A binder for this nucleotidyltransferase faces a mostly helical site where hydrophobic side chains lie among lysines and acidic residues. Covering the greasy parts releases water, but burying the neighboring charges is costly unless they find partners.

Target sequence: MEYNLTKKEIRLDRKINELDRFVLDFCRLLDEYVLVSGYVSIIFGRSRATEDVDLLIPKMDIEEFSKRWEKIQNSGFECINTTEINEALAILNEGSNIRFSRKGKSIPNMEFKFIQNDIHKYSFGNKIKVIMKDETLYISSLEMQIAYKLMLGKEGNRKDLEDAKHIYELFKEKLNNEELLKLIRELNSEKEFELIK

Starting nanobody: QVQLQESGGGLVQAGGSLRLSCAASGSKRIFLAMDWDRQAPGKQRELVATIFINGTTEYADSVKGRFTISRDNAKNTVYLQMNSLKPEDTAVYYCNAARLTPKPDTRNYWGQGTQVTVSS

Co-folded model of the target and the binder:
Amino acid sequence: MEYNLTKKEIRLDRKINELDRFVLDFCRLLDEYVLVSGYVSIIFGRSRATEDVDLLIPKMDIEEFSKRWEKIQNSGFECINTTEINEALAILNEGSNIRFSRKGKSIPNMEFKFIQNDIHKYSFGNKIKVIMKDETLYISSLEMQIAYKLMLGKEGNRKDLEDAKHIYELFKEKLNNEELLKLIRELNSEKEFELIK
Amino acid sequence: QVQLQESGGGLVQAGGSLRLSCAASGSKRIFLAMDWDRQAPGKQRELVATIFINGTTEYADSVKGRFTISRDNAKNTVYLQMNSLKPEDTAVYYCNAARLTPKPDTRNYWGQGTQVTVSS
Repeated sequence: MEYNLTKKEIRLDRKINELDRFVLDFCRLLDEYVLVSGYVSIIFGRSRATEDVDLLIPKMDIEEFSKRWEKIQNSGFECINTTEINEALAILNEGSNIRFSRKGKSIPNMEFKFIQNDIHKYSFGNKIKVIMKDETLYISSLEMQIAYKLMLGKEGNRKDLEDAKHIYELFKEKLNNEELLKLIRELNSEKEFELIK
Repeated sequence: QVQLQESGGGLVQAGGSLRLSCAASGSKRIFLAMDWDRQAPGKQRELVATIFINGTTEYADSVKGRFTISRDNAKNTVYLQMNSLKPEDTAVYYCNAARLTPKPDTRNYWGQGTQVTVSS
């Protein structure tokens, strides 16, 4: 594993598994996106299963969304929530996600959500490129991923604290500590950070 | 309650400069991302620039190289330095932020806007 801080690129020696193939196949249908939360921990070696992959994408109007929807449908994916484009867009505009899976499957699914808040904006604007062999993905920054997982850990979700600890320990020599501490402070997660140090 | 207050607008000749300020009050915490948007009469509001808490910035193509967004965390204030102004930059400029609330809802904070008018 190599992390190039200047380029904001991480090279992984990871073999592409079935979940990774699902993510890669879906994301190549998109122009801009960022992967967040649980899948980010899994690609860096967290030993846990997931049925869901979380994706943030810039807001689209109905014309843009319809083009994307058709491309996704024509590429062997389907929306689990609805078959109606206008209903799907309404769900997204309300701040909820829609879920895509391969046609005829219920798992894994891509939880597709519009960028809406400063956490989402930060994740998207500071995304990192991940290279697995010849494949490319975009993920949230490591500092934001850690801070976000610590915030989720306030609700007693032990899995989120373990995800944060895993990334922190794996990358602590490469993290921007000033940035990390600013994010933790603004998410009120200083106590959770002390638990994982 | 968080309040955003824009200032610094006015009338300027093409090629001139203005500096906009956005002061945030009612919270000691700073936003992870803050934006400047603008809206010309009869047009949709457009994103102009974003600054993140880590100091990175993003710009609309129409303003790259002419506008600079910055922040002073001690004053909880965001600035937009606008140079080489064009008549096309005439608009009401708004600062805004969105913060995740304890519930899943997102809270948007907008200022009232400041008018920028660039004469030809």

Residues are numbered sequentially along each chain, not by an antibody scheme. All structures and binding effects here are computed, and none has been tested experimentally.

Problem. Is the nanobody variant I30N, A33H, F52H, A98N predicted to retain less affinity than the starting design?

Solution. Yes, far less, and no reliable pose emerges. Originally, binder A33 touches target D118 and K121, while binder F52 covers target K121, Y122 and G125. The binder backbone at I30 and A98 hydrogen-bonds to target E186 and D118, respectively. Any of these mutations across the three CDR loops could be responsible.

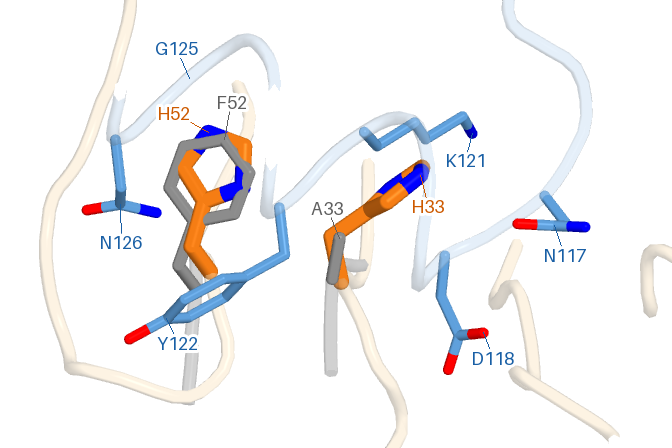
F52H and A33H on the earlier pose, with old side chains gray, new ones orange and target residues, including D118, K121 and Y122, blue. Only one of the repeated predictions is pictured each time, with dashes for its possible hydrogen bonds; the description keeps to bonds found in a majority of the models.

Problem. Which way does predicted affinity move with R29F, I30R, L32F and E58N?

Solution. Sharply downward, with no dependable complex. Phenylalanine cannot reproduce the side-chain hydrogen bonding of binder R29, whose partners are target N188 and the R185 backbone. Binder L32 nestles among target D118, I119, Y122, L183 and E186, so its mutation alters a central contact too. The effects cannot be separated.

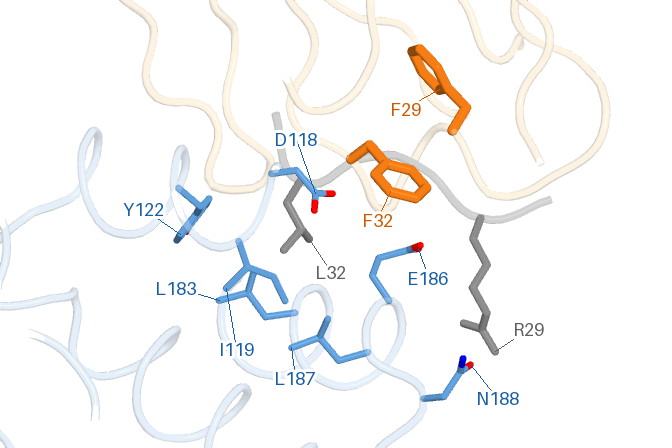
L32F and R29F on the earlier pose, near target Y122, L183 and N188.

Problem. Do R29F, L32F, N54G and T56Y reduce modeled affinity?

Solution. Yes, greatly, and the pose is uncertain. In the starting CDR2, N54 hydrogen-bonds to target Y122, N126 and E179, and binder T56 also bonds to target N126. Glycine removes the amide and tyrosine adds bulk, plausibly disrupting this network, though the CDR1 mutations may contribute.

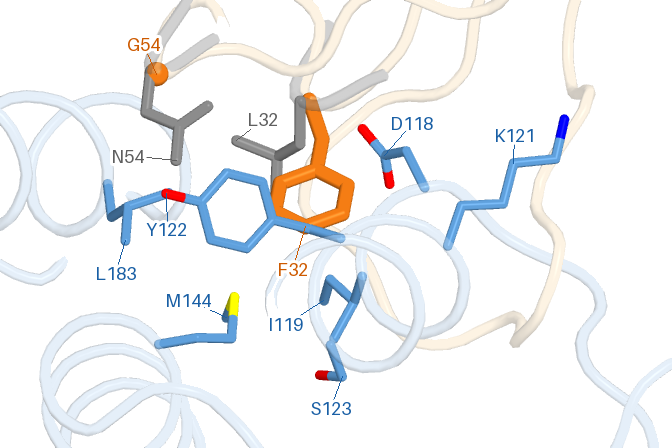
L32F and N54G on the earlier pose, with target D118, Y122 and L183.

Problem. Would dropping the L32H, F52V variant mean missing a better predicted binder?

Solution. No, expected binding declines steeply, and no convincing pose remains. Binder L32 and F52 both lean on target Y122. Making one more polar and the other smaller may weaken the cover around that ring, but neither mutation is tested alone.

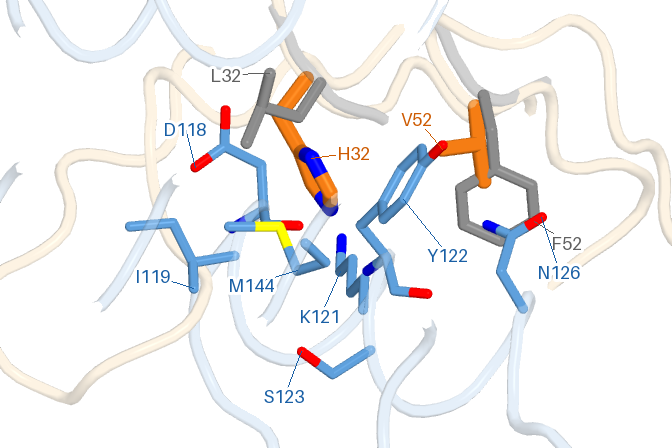
L32H and F52V on the earlier pose, around target I119, K121 and Y122.

Problem. Can the A33L, I53F variant out-bind the starting design in the model?

Solution. Yes, it can, and both mutations carry forward. Binder L33 rests against target K121, where alanine touched both D118 and K121. Binder F53 keeps isoleucine's contact with target K182 and exchanges Y122 for E178 and E179. The pose shifts: binder R29 gains a salt bridge to target E186, and the binder's I30 backbone switches its hydrogen bond from target E186 to K182. Larger side chains may pack better along the carbon stems of charged residues, though the credit belongs to the pair.

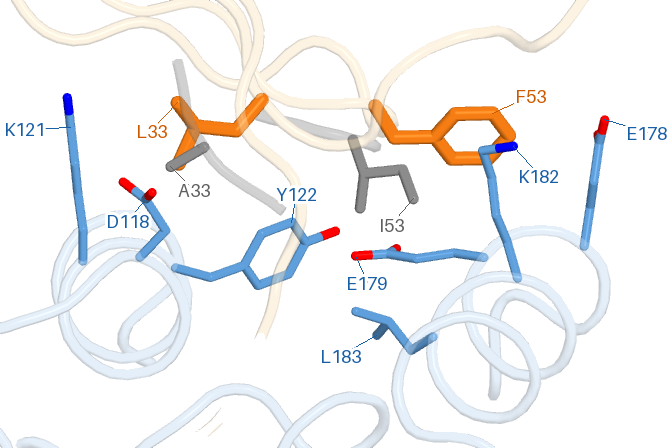
I53F and A33L beside target K121, E178, E179 and K182.

Problem. How should F53H rank against the best design so far in predicted binding?

Solution. Far below it. Binder F53 lies along target E178, E179 and K182, and the histidine variant has no trustworthy pose. Lost packing is possible, but the contacts do not explain so large a fall.

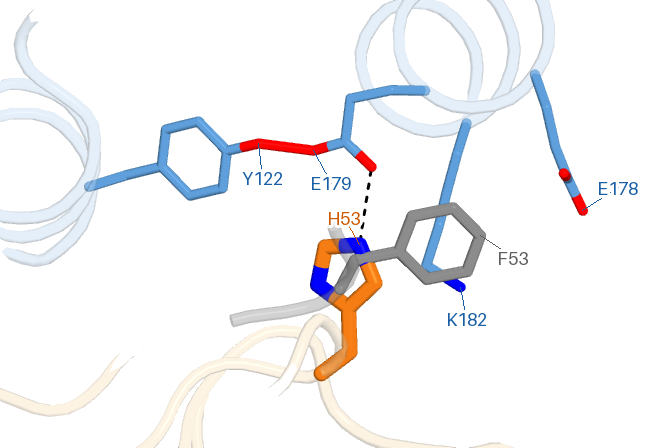
F53H near target Y122, E178, E179 and K182.

Problem. Does the I30Y, L32F, F53I, D105N variant retain less computed affinity than the best design so far?

Solution. No, it retains about the same, and is not adopted. Binder Y30 lies against target K182 and E186, replacing a backbone hydrogen bond. Binder F32 reaches target D118 and I119 while keeping Y122 and L183. Binder I53 holds only target K182, and binder N105 grazes target I119. Gains and losses may cancel.

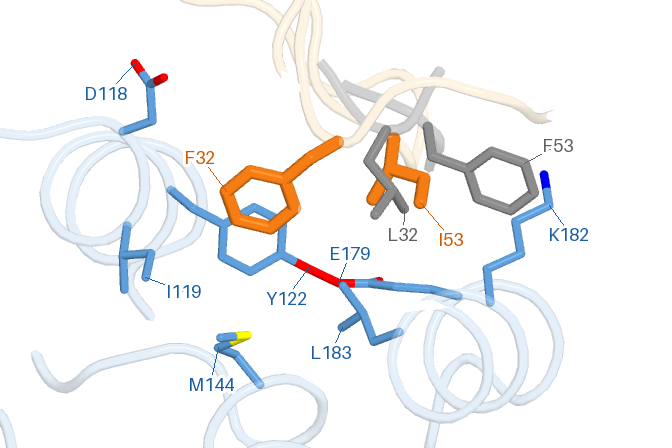
L32F and F53I among target D118, Y122, K182 and L183.

Problem. In which direction do T50W and F52H move expected affinity?

Solution. A long way down, leaving no credible pose. Binder T50 touches and hydrogen-bonds to target K121, while binder F52 covers target Y122, G125 and N126. Tryptophan removes a small hydroxyl-bearing side chain and histidine offers a less hydrophobic ring; either could hurt.

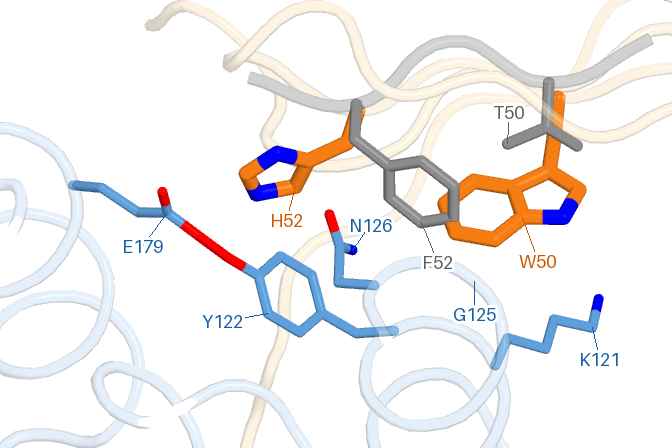
F52H and T50W beside target K121, Y122 and G125.

Problem. Does T50Y reduce predicted affinity?

Solution. Yes, severely. Binder Y50 only brushes target K121, losing threonine's hydrogen bond. Binder L32 also loses target K182, L183 and E186, despite new packing elsewhere. Tyrosine probably holds its hydroxyl too far out to substitute for threonine.

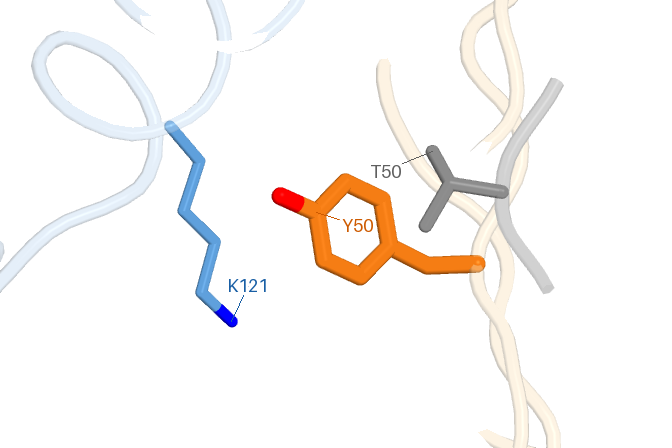
T50Y next to target K121.

Problem. Would leaving out P104G mean overlooking a better predicted binder?

Solution. Yes, modeled binding improves, and the mutation is kept. Proline at this CDR3 position has no stable target contact, whereas the glycine backbone hydrogen-bonds to target Y148. In the shifted pose, binder L32 and L33 gain target D118, although L32 leaves target K182 and L183. Removing proline's ring frees a backbone NH and allows more conformations, which may let the loop settle.

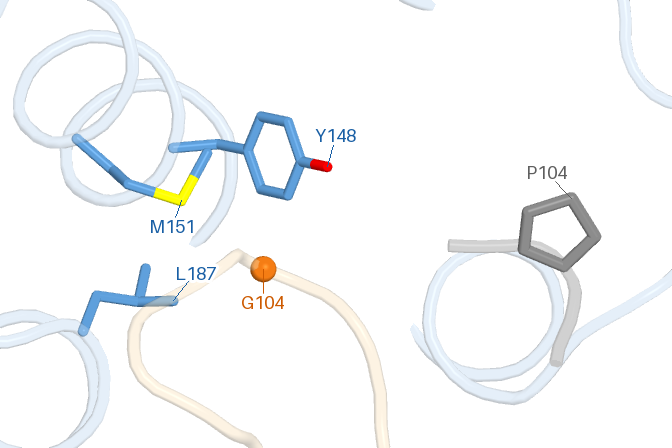
P104G near target Y148, M151 and L187, with the old binder laid onto the new pose.

Problem. Is the L32F, F53E, E58S, N108H variant expected to out-bind the best design so far?

Solution. Yes, and all four mutations carry forward. Binder F32 keeps target D118 and Y122 and adds M144 and L183, hydrophobic partners suited to a larger ring. Binder H108 preserves asparagine's hydrogen bond to target D118, while binder S58 gives up target G125. Binder E53 packs less widely than phenylalanine and brings negative charge near target E179 and E186, and binder R29 loses its salt bridge. Packing by F32 may outweigh these costs, but no variant isolates it.

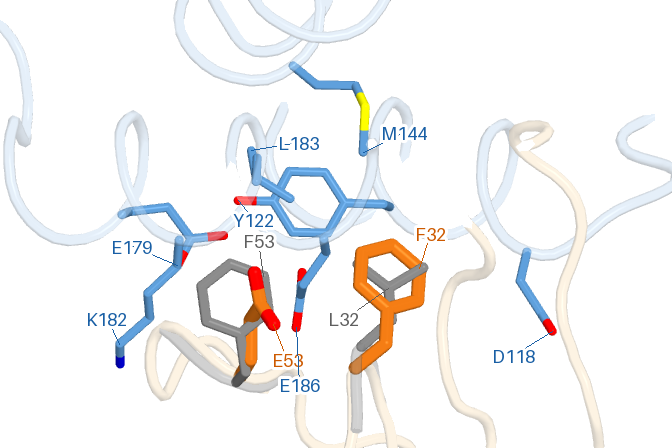
L32F and F53E among target Y122, M144, E179, L183 and E186.

Problem. Where does L100R rank in modeled binding against the best design so far?

Solution. Far below, without a reliable pose. Binder L100, in CDR3, sits against target I119, E186 and L187. Arginine might seem a partner for the glutamate, but its charge probably fits poorly beside the two hydrophobic residues.

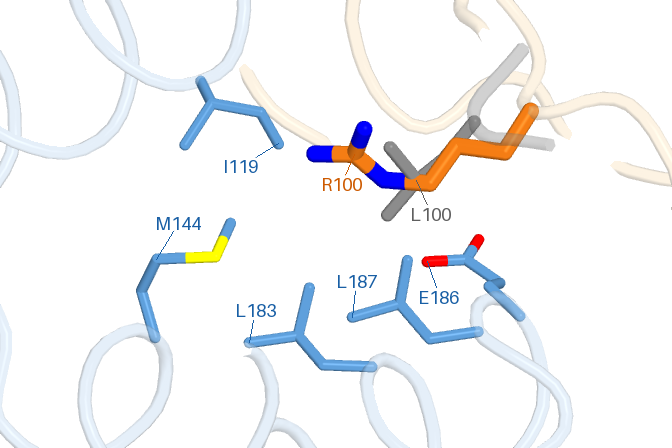
L100R on the earlier pose, near target I119, E186 and L187.

Problem. Is N54Y predicted to retain less affinity than the best design so far?

Solution. Yes, much less, and its placement is unresolved. Binder N54 hydrogen-bonds to target N126 and rests on E179. A bulky ring likely cannot match the short amide's geometry.

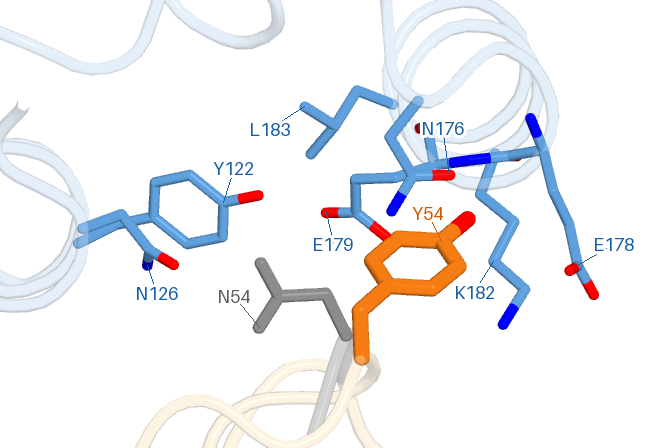
N54Y on the earlier pose, near target Y122, N126 and E179.

Problem. Which way does computed affinity move with T56L?

Solution. Steeply downward. Binder L56 still touches target N126, but threonine's hydrogen bonds to target K8 and N126 disappear. Binder F32 even gains target I119, so the missing hydroxyl is the likeliest cause.

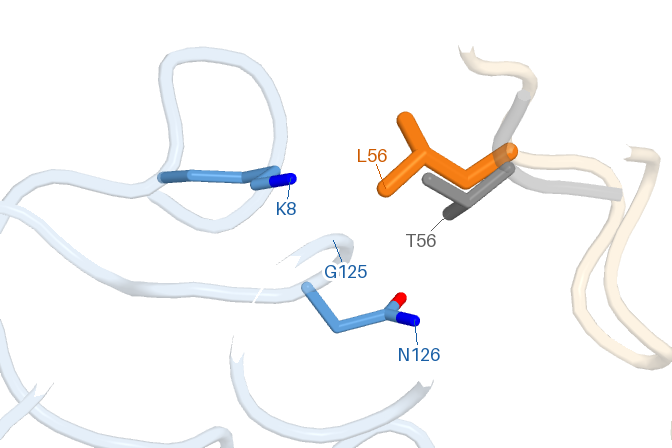
T56L beside target K8, G125 and N126.

Problem. Do F52Y and N54S reduce expected affinity?

Solution. Yes, greatly, and no dependable pose is found. Tyrosine adds a hydroxyl where binder F52 meets target K121, Y122 and G125, and serine may be too short to replace binder N54's bond to target N126. Both mutations look conservative, yet together they are poorly tolerated.

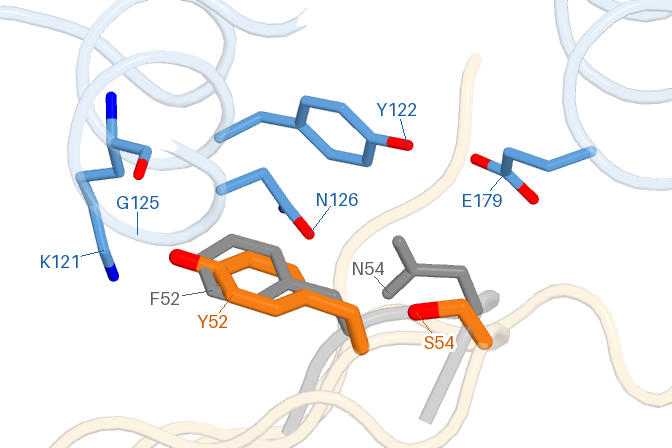
F52Y and N54S on the earlier pose, with target Y122, G125 and N126.

Problem. Would discarding the F52V, K103L variant sacrifice a better predicted binder?

Solution. No, modeled binding falls heavily, with no clear pose. Binder K103 only skims target M151, so losing the broad contact of binder F52 is the more plausible cause, though unproven.

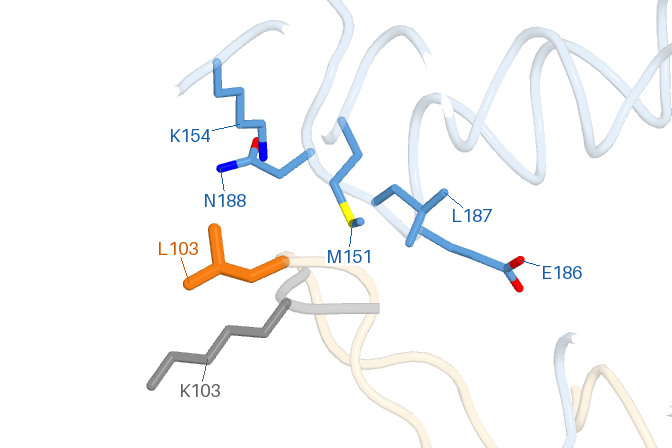
K103L on the earlier pose, near target M151, K154 and L187.

Problem. Can the L100W, G104M variant out-bind the best design so far in the model?

Solution. No, it falls far short. Binder W100 keeps leucine's partners and adds a hydrogen bond to target E186. Binder M104 meets target M151, K154, L187 and N188, where glycine now makes only glancing contacts. However, binder F32 loses target M144 and L183. A bulkier CDR3 may gain its contacts at the expense of more valuable CDR1 packing.

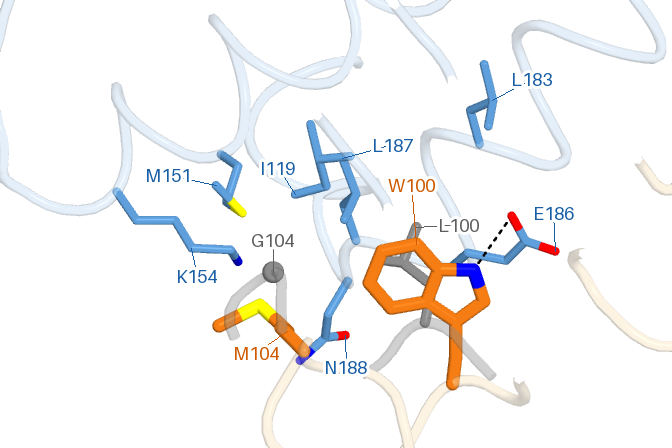
L100W and G104M among target I119, M151, E186 and L187.

The best design overall carries L32F, A33L, I53E, E58S, P104G and N108H. It has a confidently modeled interface and is predicted to bind far better than the start.

Final sequence: QVQLQESGGGLVQAGGSLRLSCAASGSKRIFFLMDWDRQAPGKQRELVATIFENGTTSYADSVKGRFTISRDNAKNTVYLQMNSLKPEDTAVYYCNAARLTPKGDTRHYWGQGTQVTVSS

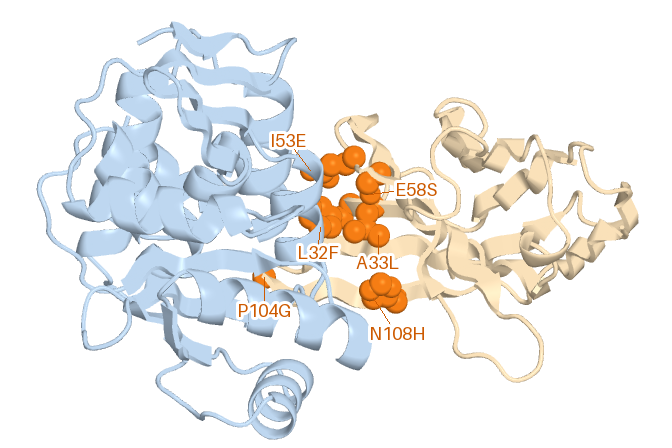
The whole final complex, with the target pale blue, the binder pale orange and side chains that differ from the start as orange spheres.

The predictions favor hydrophobic packing bordered by compact polar residues. Binder F32 covers target Y122, M144 and L183, binder F52 covers target K121, Y122 and G125, and binder L100 meets target I119 and L187. Support for F32 depends on context, since it also appears in tied and much weaker variants. Every replacement of F52 fares badly, though always alongside other mutations.

Around these contacts, the models favor binder N54 and T56 for hydrogen bonds to target N126, a small threonine at binder position 50, and flexible glycine at 104. The final interface also pairs binder D35 with target K121, and binder T106 and H108 with target D118. Binder position 53 follows no simple rule: phenylalanine and glutamate both occur in improved combinations, while histidine does much worse.

The predictions argue against bulky rings at binder positions 50 and 54, removing the hydroxyl at 56, placing arginine at 100, and enlarging 100 and 104 together.